Substitutions in a nanobody against an Asgard PqqD family protein

A phenylalanine on a helix marked this site on the target, a PqqD family protein from the Asgard group. Isoleucines continued the greasy surface along that helix, with acidic and basic residues around it. The binder was a 126-residue nanobody, numbered sequentially along its chain. Every structure and binding outcome here was a prediction from modelling, not a measurement.

Target sequence: MDLDVRPIHSGQRVGLELSRRQIVLKNEEGDTKEVAPLVYVVWRKCNSENTVNDLIEYCVDRTRKSKEFISGIVFDILKDLKNTGFLEY

Starting nanobody: EVQLVESGGGLVQPGGSLRLSCAASGRTSRIVAMAWFRQAPGQEREFVAGINWIDDSTLYADSVRGRFTNSRDNSKNTLYLQMNSLRAEDTAVYYCAASKDPLKDVTDDPKYYQYWGQGTLVTVSS

Predicted structure:
């Protein structure tokens, strides 16, 4: 994945699944998706201003996990959100 | 692939304490959550406690909140369950479970977890 790409999110938060602590997003096609809180934060930060590297560094700082581990997690998140219509890059 | 081995089960009196361990081995680098489930005879498997390994957030079933503490070794893929103030209704086979799916948070839904241990028996009896 190109670390200098600046992803932009699509859709909006429409709710919270309380029993499973998931945040519910809805894209412009009307599809809904339940996501973890960290996925929601990454998605919101895809505002055409943050690079993929910026997202990784933010998550490393927030979680205090290794950059190698977090990079893999962020790449998986971005790929899935794009493939399901919640992100462009 | 990922293998989970539970240990620490046994017989304990009501009000007593027990600590379970779950060691993860194999391809563990992408594990993002681990949890304990339990199953009593004739019952469905139920969620006990879980930890999100990305942000260390925890989730507990209401029935164990305040009595059980889920934790992990900072440097290892080992999950612990400290069980205090044990009751007869805590008697069950306890299973360790793990997930590599970063898109959802730790959850009480067993379908979220791809890897399961063989279980360890906890008996709480006078």
């Amino acid at each position: 994945m190109d670390l200098d790409v600046r992803p932009i999110h699509s859709g909006q938060r429409v709710g919270l699944e309380l029993s499973r602590r998931q945040i519910v997003l809805k894209n412009e096609e009307g599809d809904t998706k339940e996501v973890a809180p960290l996925v929601y934060v990454v998605w919101r930060k895809c505002n055409s201003e943050n690079t993929v590297n910026d997202l990784i560094e933010y998550c490393v700082d927030r979680t205090r996990k290794s950059k190698e581990f977090i990079s893999g997690i962020v790449f998986d998140i971005l790929k899935d959100l794009k493939n399901t219509g919640f992100l462009e890059y | 692939e990922v293998q989970l081995v539970e240990s620490g089960g046994g017989l304990v009196q009501p009000g007593g304490s027990l600590r379970l361990s779950c060691a993860a081995s194999g391809r563990t680098s992408r594990i993002v959550a681990m949890a304990w489930f339990r199953q009593a005879p004739g019952q469905e498997r139920e969620f006990v406690a879980g930890i999100n390994w990305i942000d260390d957030s925890t989730l507990y079933a209401d029935s164990v909140r305040g009595r059980f503490t889920n934790s992990r070794d900072n440097s290892k893929n080992t999950l612990y369950l400290q069980m205090n103030s044990l009751r007869a209704e805590d008697t069950a086979v306890y299973y360790c479970a793990a997930s590599k799916d970063p898109l959802k948070d730790v959850t009480d839904d067993p379908k979220y977890y791809q890897y399961w241990g063989q279980g360890t028996l906890v008996t709480v009896s006078s």

In the starting model, the binder's Val32 and Pro102 rested on target Ile73, and its Ile54 on Phe69. Binder Leu103 lay against target Val39, Ile77 and Asp80 and made a backbone hydrogen bond with Ala36. Salt bridges joined binder Arg30 to target Asp76, Asp56 to Lys65, Asp105 to Arg21, and both Asp108 and Asp109 to Arg20. Each mutant was built on the best design so far, the incumbent, and compared with it.

The first mutant combined L59A in CDR2 with P102Y and D105A in CDR3, and the predicted outcome was a decline in binding. Leu59 had no steady contact, but Pro102 had leaned on target Ile73, and Asp105 had bonded to target Arg21 and Gln22. The mutant could not be placed reliably. Losing proline's rigid ring may have loosened the loop, though no substitution was isolated.

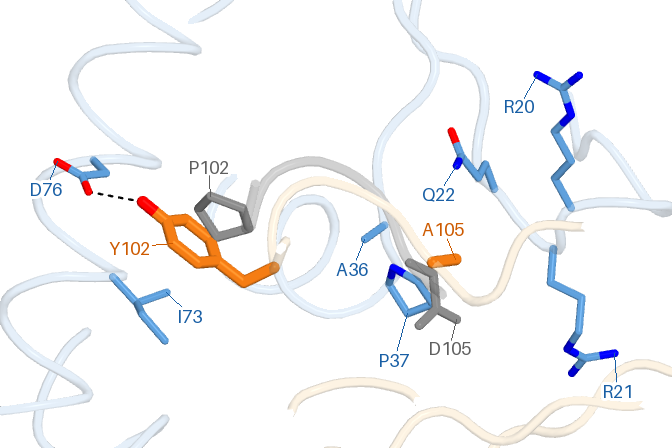
P102Y and D105A near target Arg21, Gln22 and Ile73, with old side chains gray, new ones orange and target residues blue. The close-ups each come from a single predicted structure, whose polar contacts are dashed; the discussion ignores those that don't recur across predictions.

Consider I31P and V32S in CDR1, which left predicted binding about the same. Ile31 had grazed target Phe69 and Val32 had packed against Ile73; neither replacement held a steady contact. Binder Ile54 shifted from Phe69 to Ile73, which Pro102 released, while Leu103 and Asp105 added packing on target Lys33 and Arg21. These gains may have offset the losses. The incumbent stayed.

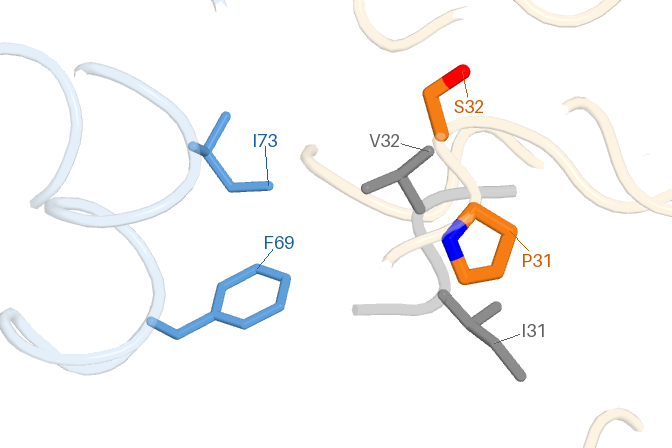
V32S and I31P beside target Phe69 and Ile73.

For S29L in CDR1 with K104L and Q114D in CDR3, predicted affinity fell far below the incumbent's. Ser29 had only brushed target Phe69, Lys104 had skimmed Gln22, Glu34 and Ala36, and Gln114 had no steady partner. No dependable complex emerged, and such faint contacts did not explain so large a loss.

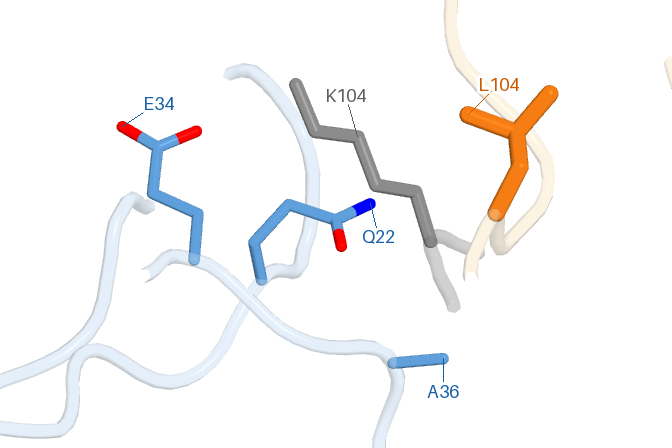
K104L, laid onto the earlier design's pose, near target Gln22, Glu34 and Ala36.

Another mutant carried I31E in CDR1 with P102R and D105G in CDR3. The computed outcome was a decline. It put charges where Ile31 and Pro102 had met target Phe69 and Ile73, and removed the side chain that paired with target Arg21. Charged groups generally suit greasy surfaces poorly, but with the binding position uncertain, the cause remained open.

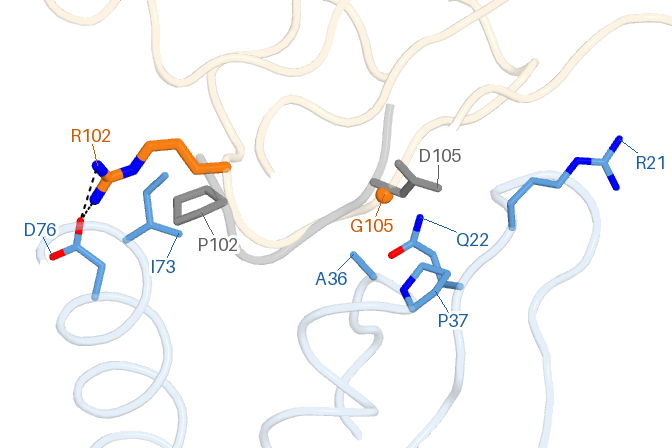
D105G and P102R near target Arg21, Gln22, Ile73 and Asp76.

Take L103I, V106D and D108Y, all in CDR3, which greatly helped predicted binding. Ile103 kept the backbone bond to target Ala36 and the packing on Ile77 and Asp80, but left Val39. Where Val106 had barely reached target Arg20 and Arg21, Asp106 formed a salt bridge with Arg20 and a hydrogen bond with Gln22. Tyr108 gave up its predecessor's bridge to Arg20 and found no steady partner.

Elsewhere, the backbone of binder Trp53 gained a bond to target Lys65, and Asp105 lost its bridge to Arg21. An acid may have been better placed at 106 than at 108, though the credit belonged to the trio. All three were carried forward in the new incumbent.

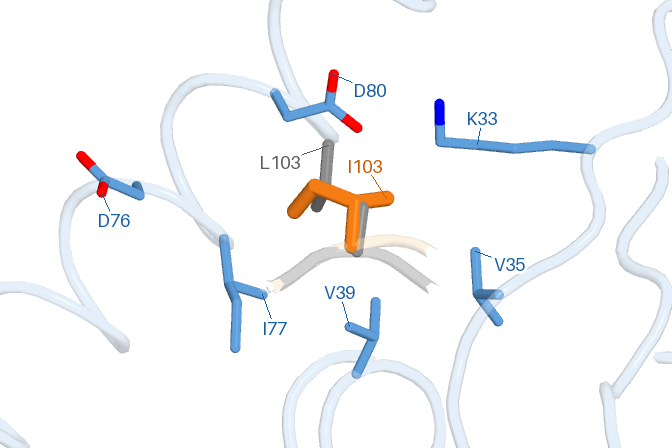
L103I among target Val39, Ile77 and Asp80.

With W53R in CDR2 and D105E in CDR3, modelled affinity dropped far below the incumbent's. Trp53 had bonded to target Lys65 through its backbone, while Asp105 had bonded to Gln22 and rested on Ala36. The mutant found no convincing placement. Arginine may have been repelled by Lys65, or the longer glutamate may have crowded the loop.

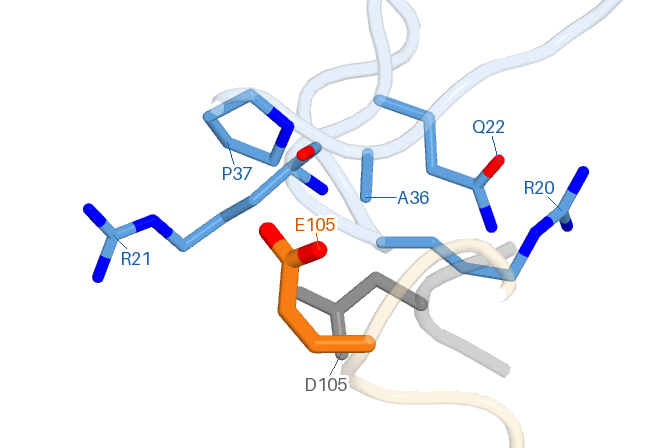
D105E, laid onto the earlier design's pose, near target Arg21, Gln22 and Ala36.

The binder next received W53L in CDR2 and K104R in CDR3, and the predicted outcome was an improvement. Leu53 lost the backbone bond and only grazed target Lys65 and Phe69. Arg104 turned lysine's glancing contacts into a salt bridge with target Glu34, although it also approached the like-charged Arg20. Arginine's broad charged tip plausibly reached the acid more easily, but it was not tested alone. Both substitutions joined the incumbent.

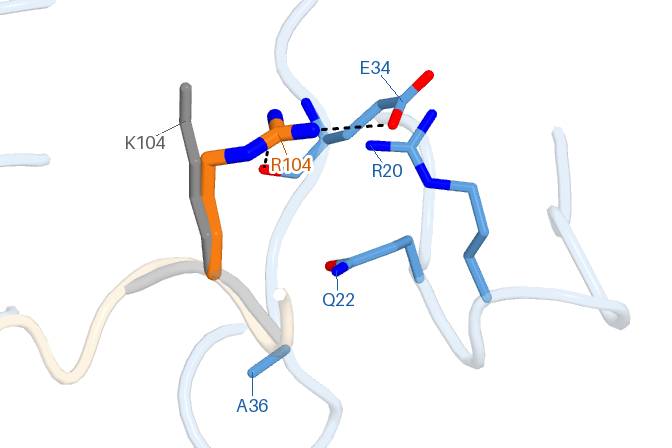
K104R near target Arg20, Gln22, Glu34 and Ala36.

Now consider I54T in CDR2 with D105E and D106L in CDR3, which badly hurt predicted binding. Thr54 kept target Phe69 but lost Ile73. Glu105 stayed on Ala36 without its bond to Gln22, and Leu106 lost the Arg20 salt bridge, holding Gln22 only through its backbone. Binder Arg30, Val32 and Pro102 also shed contacts with the target helix. Ile103 and Arg104 gained contacts on the target's strands and adjoining loop, apparently too little to make up for the thinner hydrophobic cover and missing charge pair.

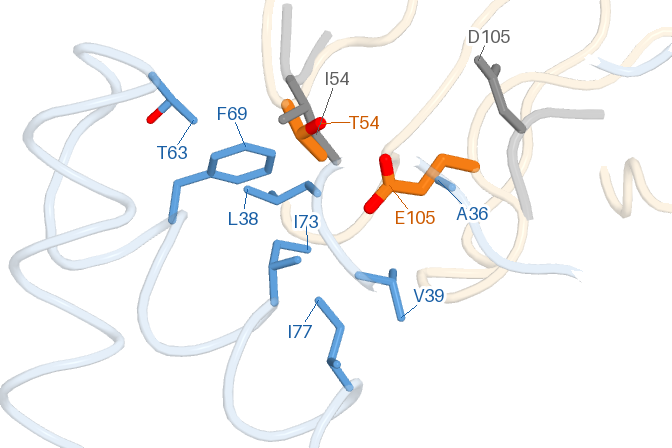
D105E and I54T with target Ala36, Phe69 and Ile73.

For D56E in CDR2 with D105G and K111S in CDR3, predicted affinity rose above the incumbent's. Glu56 preserved the salt bridge to target Lys65, and position 111 stayed out of contact. Gly105 exchanged aspartate's contacts with target Gln22 and Ala36 for a hydrogen bond between its backbone and that of Glu34. Glycine's flexibility may have let the loop settle against this strand.

Binder Leu53 also gained a backbone bond to target Lys65, Ile54 reached Thr63, and Tyr108 bonded to Glu34, while Arg30 left Gly72 and Val32 left Phe69. All three substitutions were kept. D105G had appeared earlier in a losing mutant, a reminder that a group's result says little about any one member.

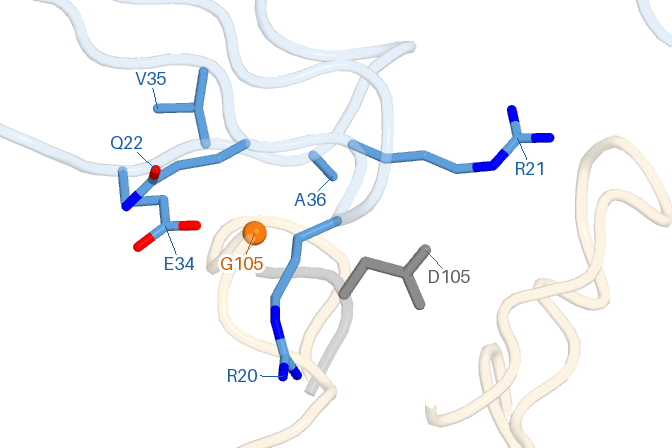
D105G beside target Gln22, Glu34 and Ala36.

A further mutant paired R30L in CDR1 with S57D in CDR2. The computed outcome was a steep decline, with no trustworthy pose. Ser57 had no steady contact, whereas Arg30 had formed a salt bridge with target Asp76 that leucine could not supply. That loss was the more obvious suspect, although the added acid could also have mattered.

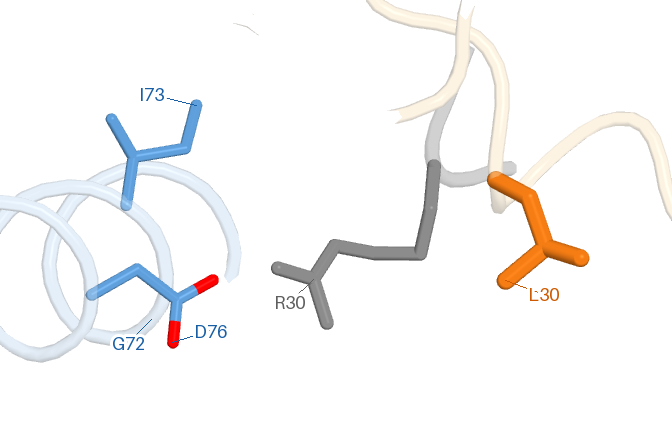
R30L, laid onto the earlier design's pose, near target Gly72, Ile73 and Asp76.

Turn to I103R and G105R in CDR3, which severely hurt predicted binding. Ile103 had packed on target Ile77 and Asp80, and both positions had paired their backbones with the target's. No reliable complex formed. Two long, charged side chains probably fitted poorly in so close a stretch, even with target acids nearby.

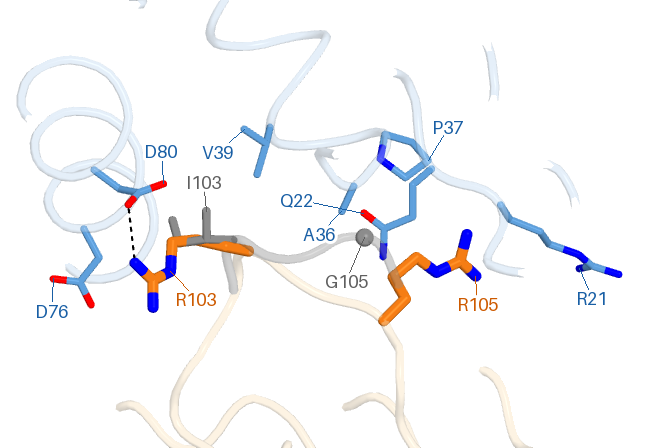
I103R and G105R near target Arg21, Ala36, Asp76 and Asp80.

With L59I in CDR2 and I103F and D106S in CDR3, expected affinity was far below the incumbent's. By then Leu59 rested on target Arg20, and Asp106 merely brushed Glu34. The mutant's placement was unresolved. Phenylalanine kept position 103 hydrophobic, but its ring may have been too bulky beside target Ile77.

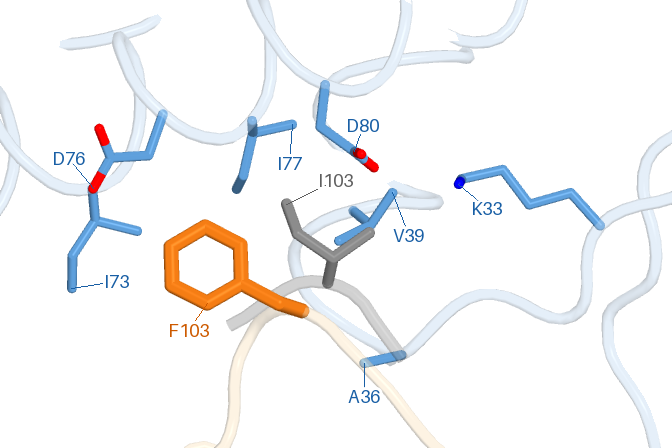
I103F among target Val39, Ile73, Ile77 and Asp80.

The substitutions I54F in CDR2 and R104L in CDR3 were made together, and the predicted outcome was a large decline. Ile54 had nestled among target Thr63, Phe69 and Ile73, while Arg104 now only skimmed Glu34, Val35 and Ala36. The model gave no secure pose. An aromatic ring may have overfilled the space at 54, though leucine at 104 had also featured in an earlier steep loss.

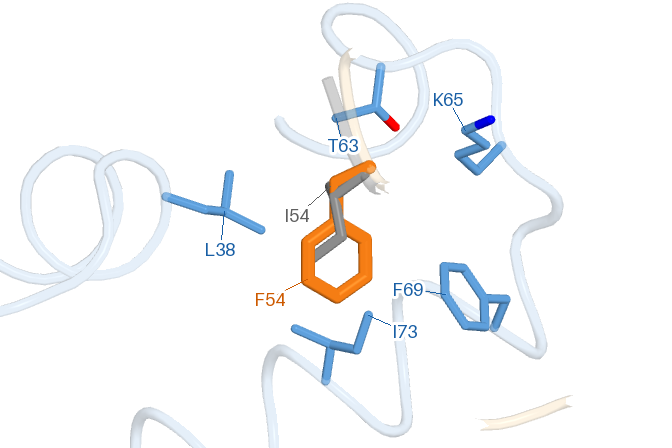
I54F, laid onto the earlier design's pose, near target Thr63, Phe69 and Ile73.

Take S29N in CDR1 with L53P and S57P in CDR2, which sharply hurt predicted binding. Ser29 had grazed target Phe69, Leu53 had made a backbone bond to Lys65, and Ser57 had no steady partner. The mutant did not dock convincingly. Proline restricts the backbone and lacks an amide hydrogen, so two of them may have distorted CDR2.

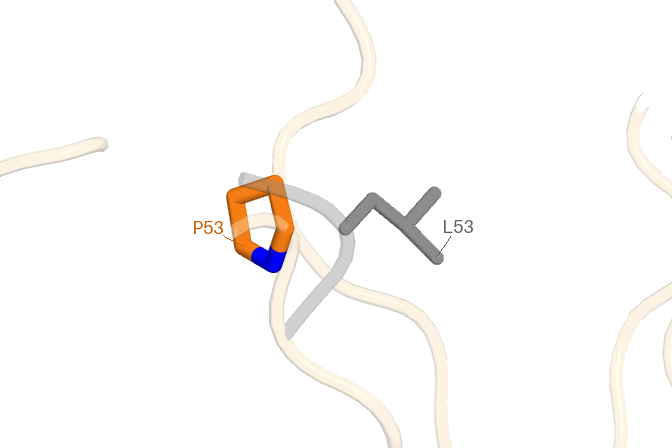
L53P, laid onto the earlier design's pose, with no target residue close enough to draw.

For P102R and G105I in CDR3, computed affinity fell far short of the incumbent's. Arg102 kept proline's contact with target Ile73 and added packing and a salt bridge with Asp76. Ile105 traded the Glu34 backbone bond for contacts with Gln22 and Ala36. Binder Asp106 regained target Arg20 and Arg104 bonded to Gln22, but Arg104 also neared Arg20's like charge, Ile54 lost Thr63, and Tyr108 lost its Glu34 bond. The new salt bridges apparently could not repay a disturbed loop fit.

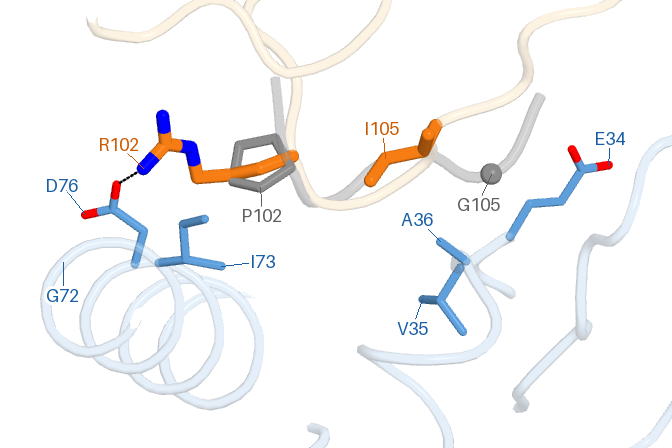
P102R and G105I near target Glu34, Ala36, Ile73 and Asp76.

Another mutant joined E56Q and T58Y in CDR2 to I103Y in CDR3. The predicted outcome was a large decline, without a credible pose. Glutamine removed the charge that had paired with target Lys65, and Thr58 had no steady contact to lose. Tyrosine put a large ring where Ile103 had met target Ile77 and Asp80. Lost attraction, crowding or both could have been responsible.

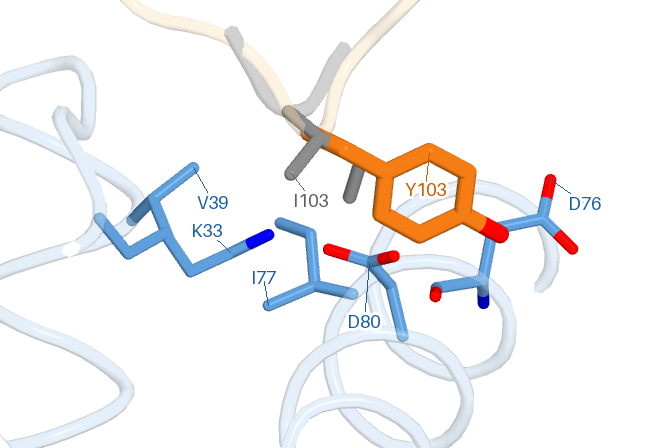
I103Y near target Val39, Asp76, Ile77 and Asp80.

The best design overall carried W53L, D56E, L103I, K104R, D105G, V106D, D108Y and K111S. Its interface was modelled confidently, and its predicted binding was far better than the starting nanobody's.

Final nanobody: EVQLVESGGGLVQPGGSLRLSCAASGRTSRIVAMAWFRQAPGQEREFVAGINLIDESTLYADSVRGRFTNSRDNSKNTLYLQMNSLRAEDTAVYYCAASKDPIRGDTYDPSYYQYWGQGTLVTVSS

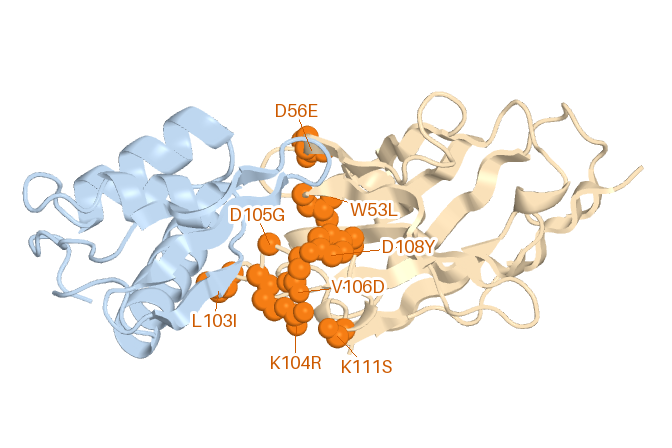
The whole final complex, with the target pale blue, the binder pale orange and side chains that differ from the start as orange spheres.

The predictions favored compact hydrophobic side chains against the target's helix: Ile54 on Thr63, Phe69 and Ile73, Pro102 on Ile73, and Ile103 on Ile77 and Asp80. Opposite charges flanked them, with binder Arg30 facing target Asp76 and an acid at 56 facing Lys65. Backbone bonds ran from binder Leu53, Ile103 and Gly105 to target Lys65, Ala36 and Glu34, with glycine the favored residue at 105 in this setting. Binder Leu59 and Tyr108 covered target Arg20, and the tyrosine also bonded to Glu34.

The predictions disfavored mutants with aromatic rings or arginine at binder positions 102 and 103, threonine or phenylalanine at 54, large side chains at 105, leucine at 104, prolines in CDR2, or no charge at 30 or 56. Since substitutions always came in groups, each preference remained an inference. Overall, the models favored a close fit of shape and backbone, with charges matched at the edges.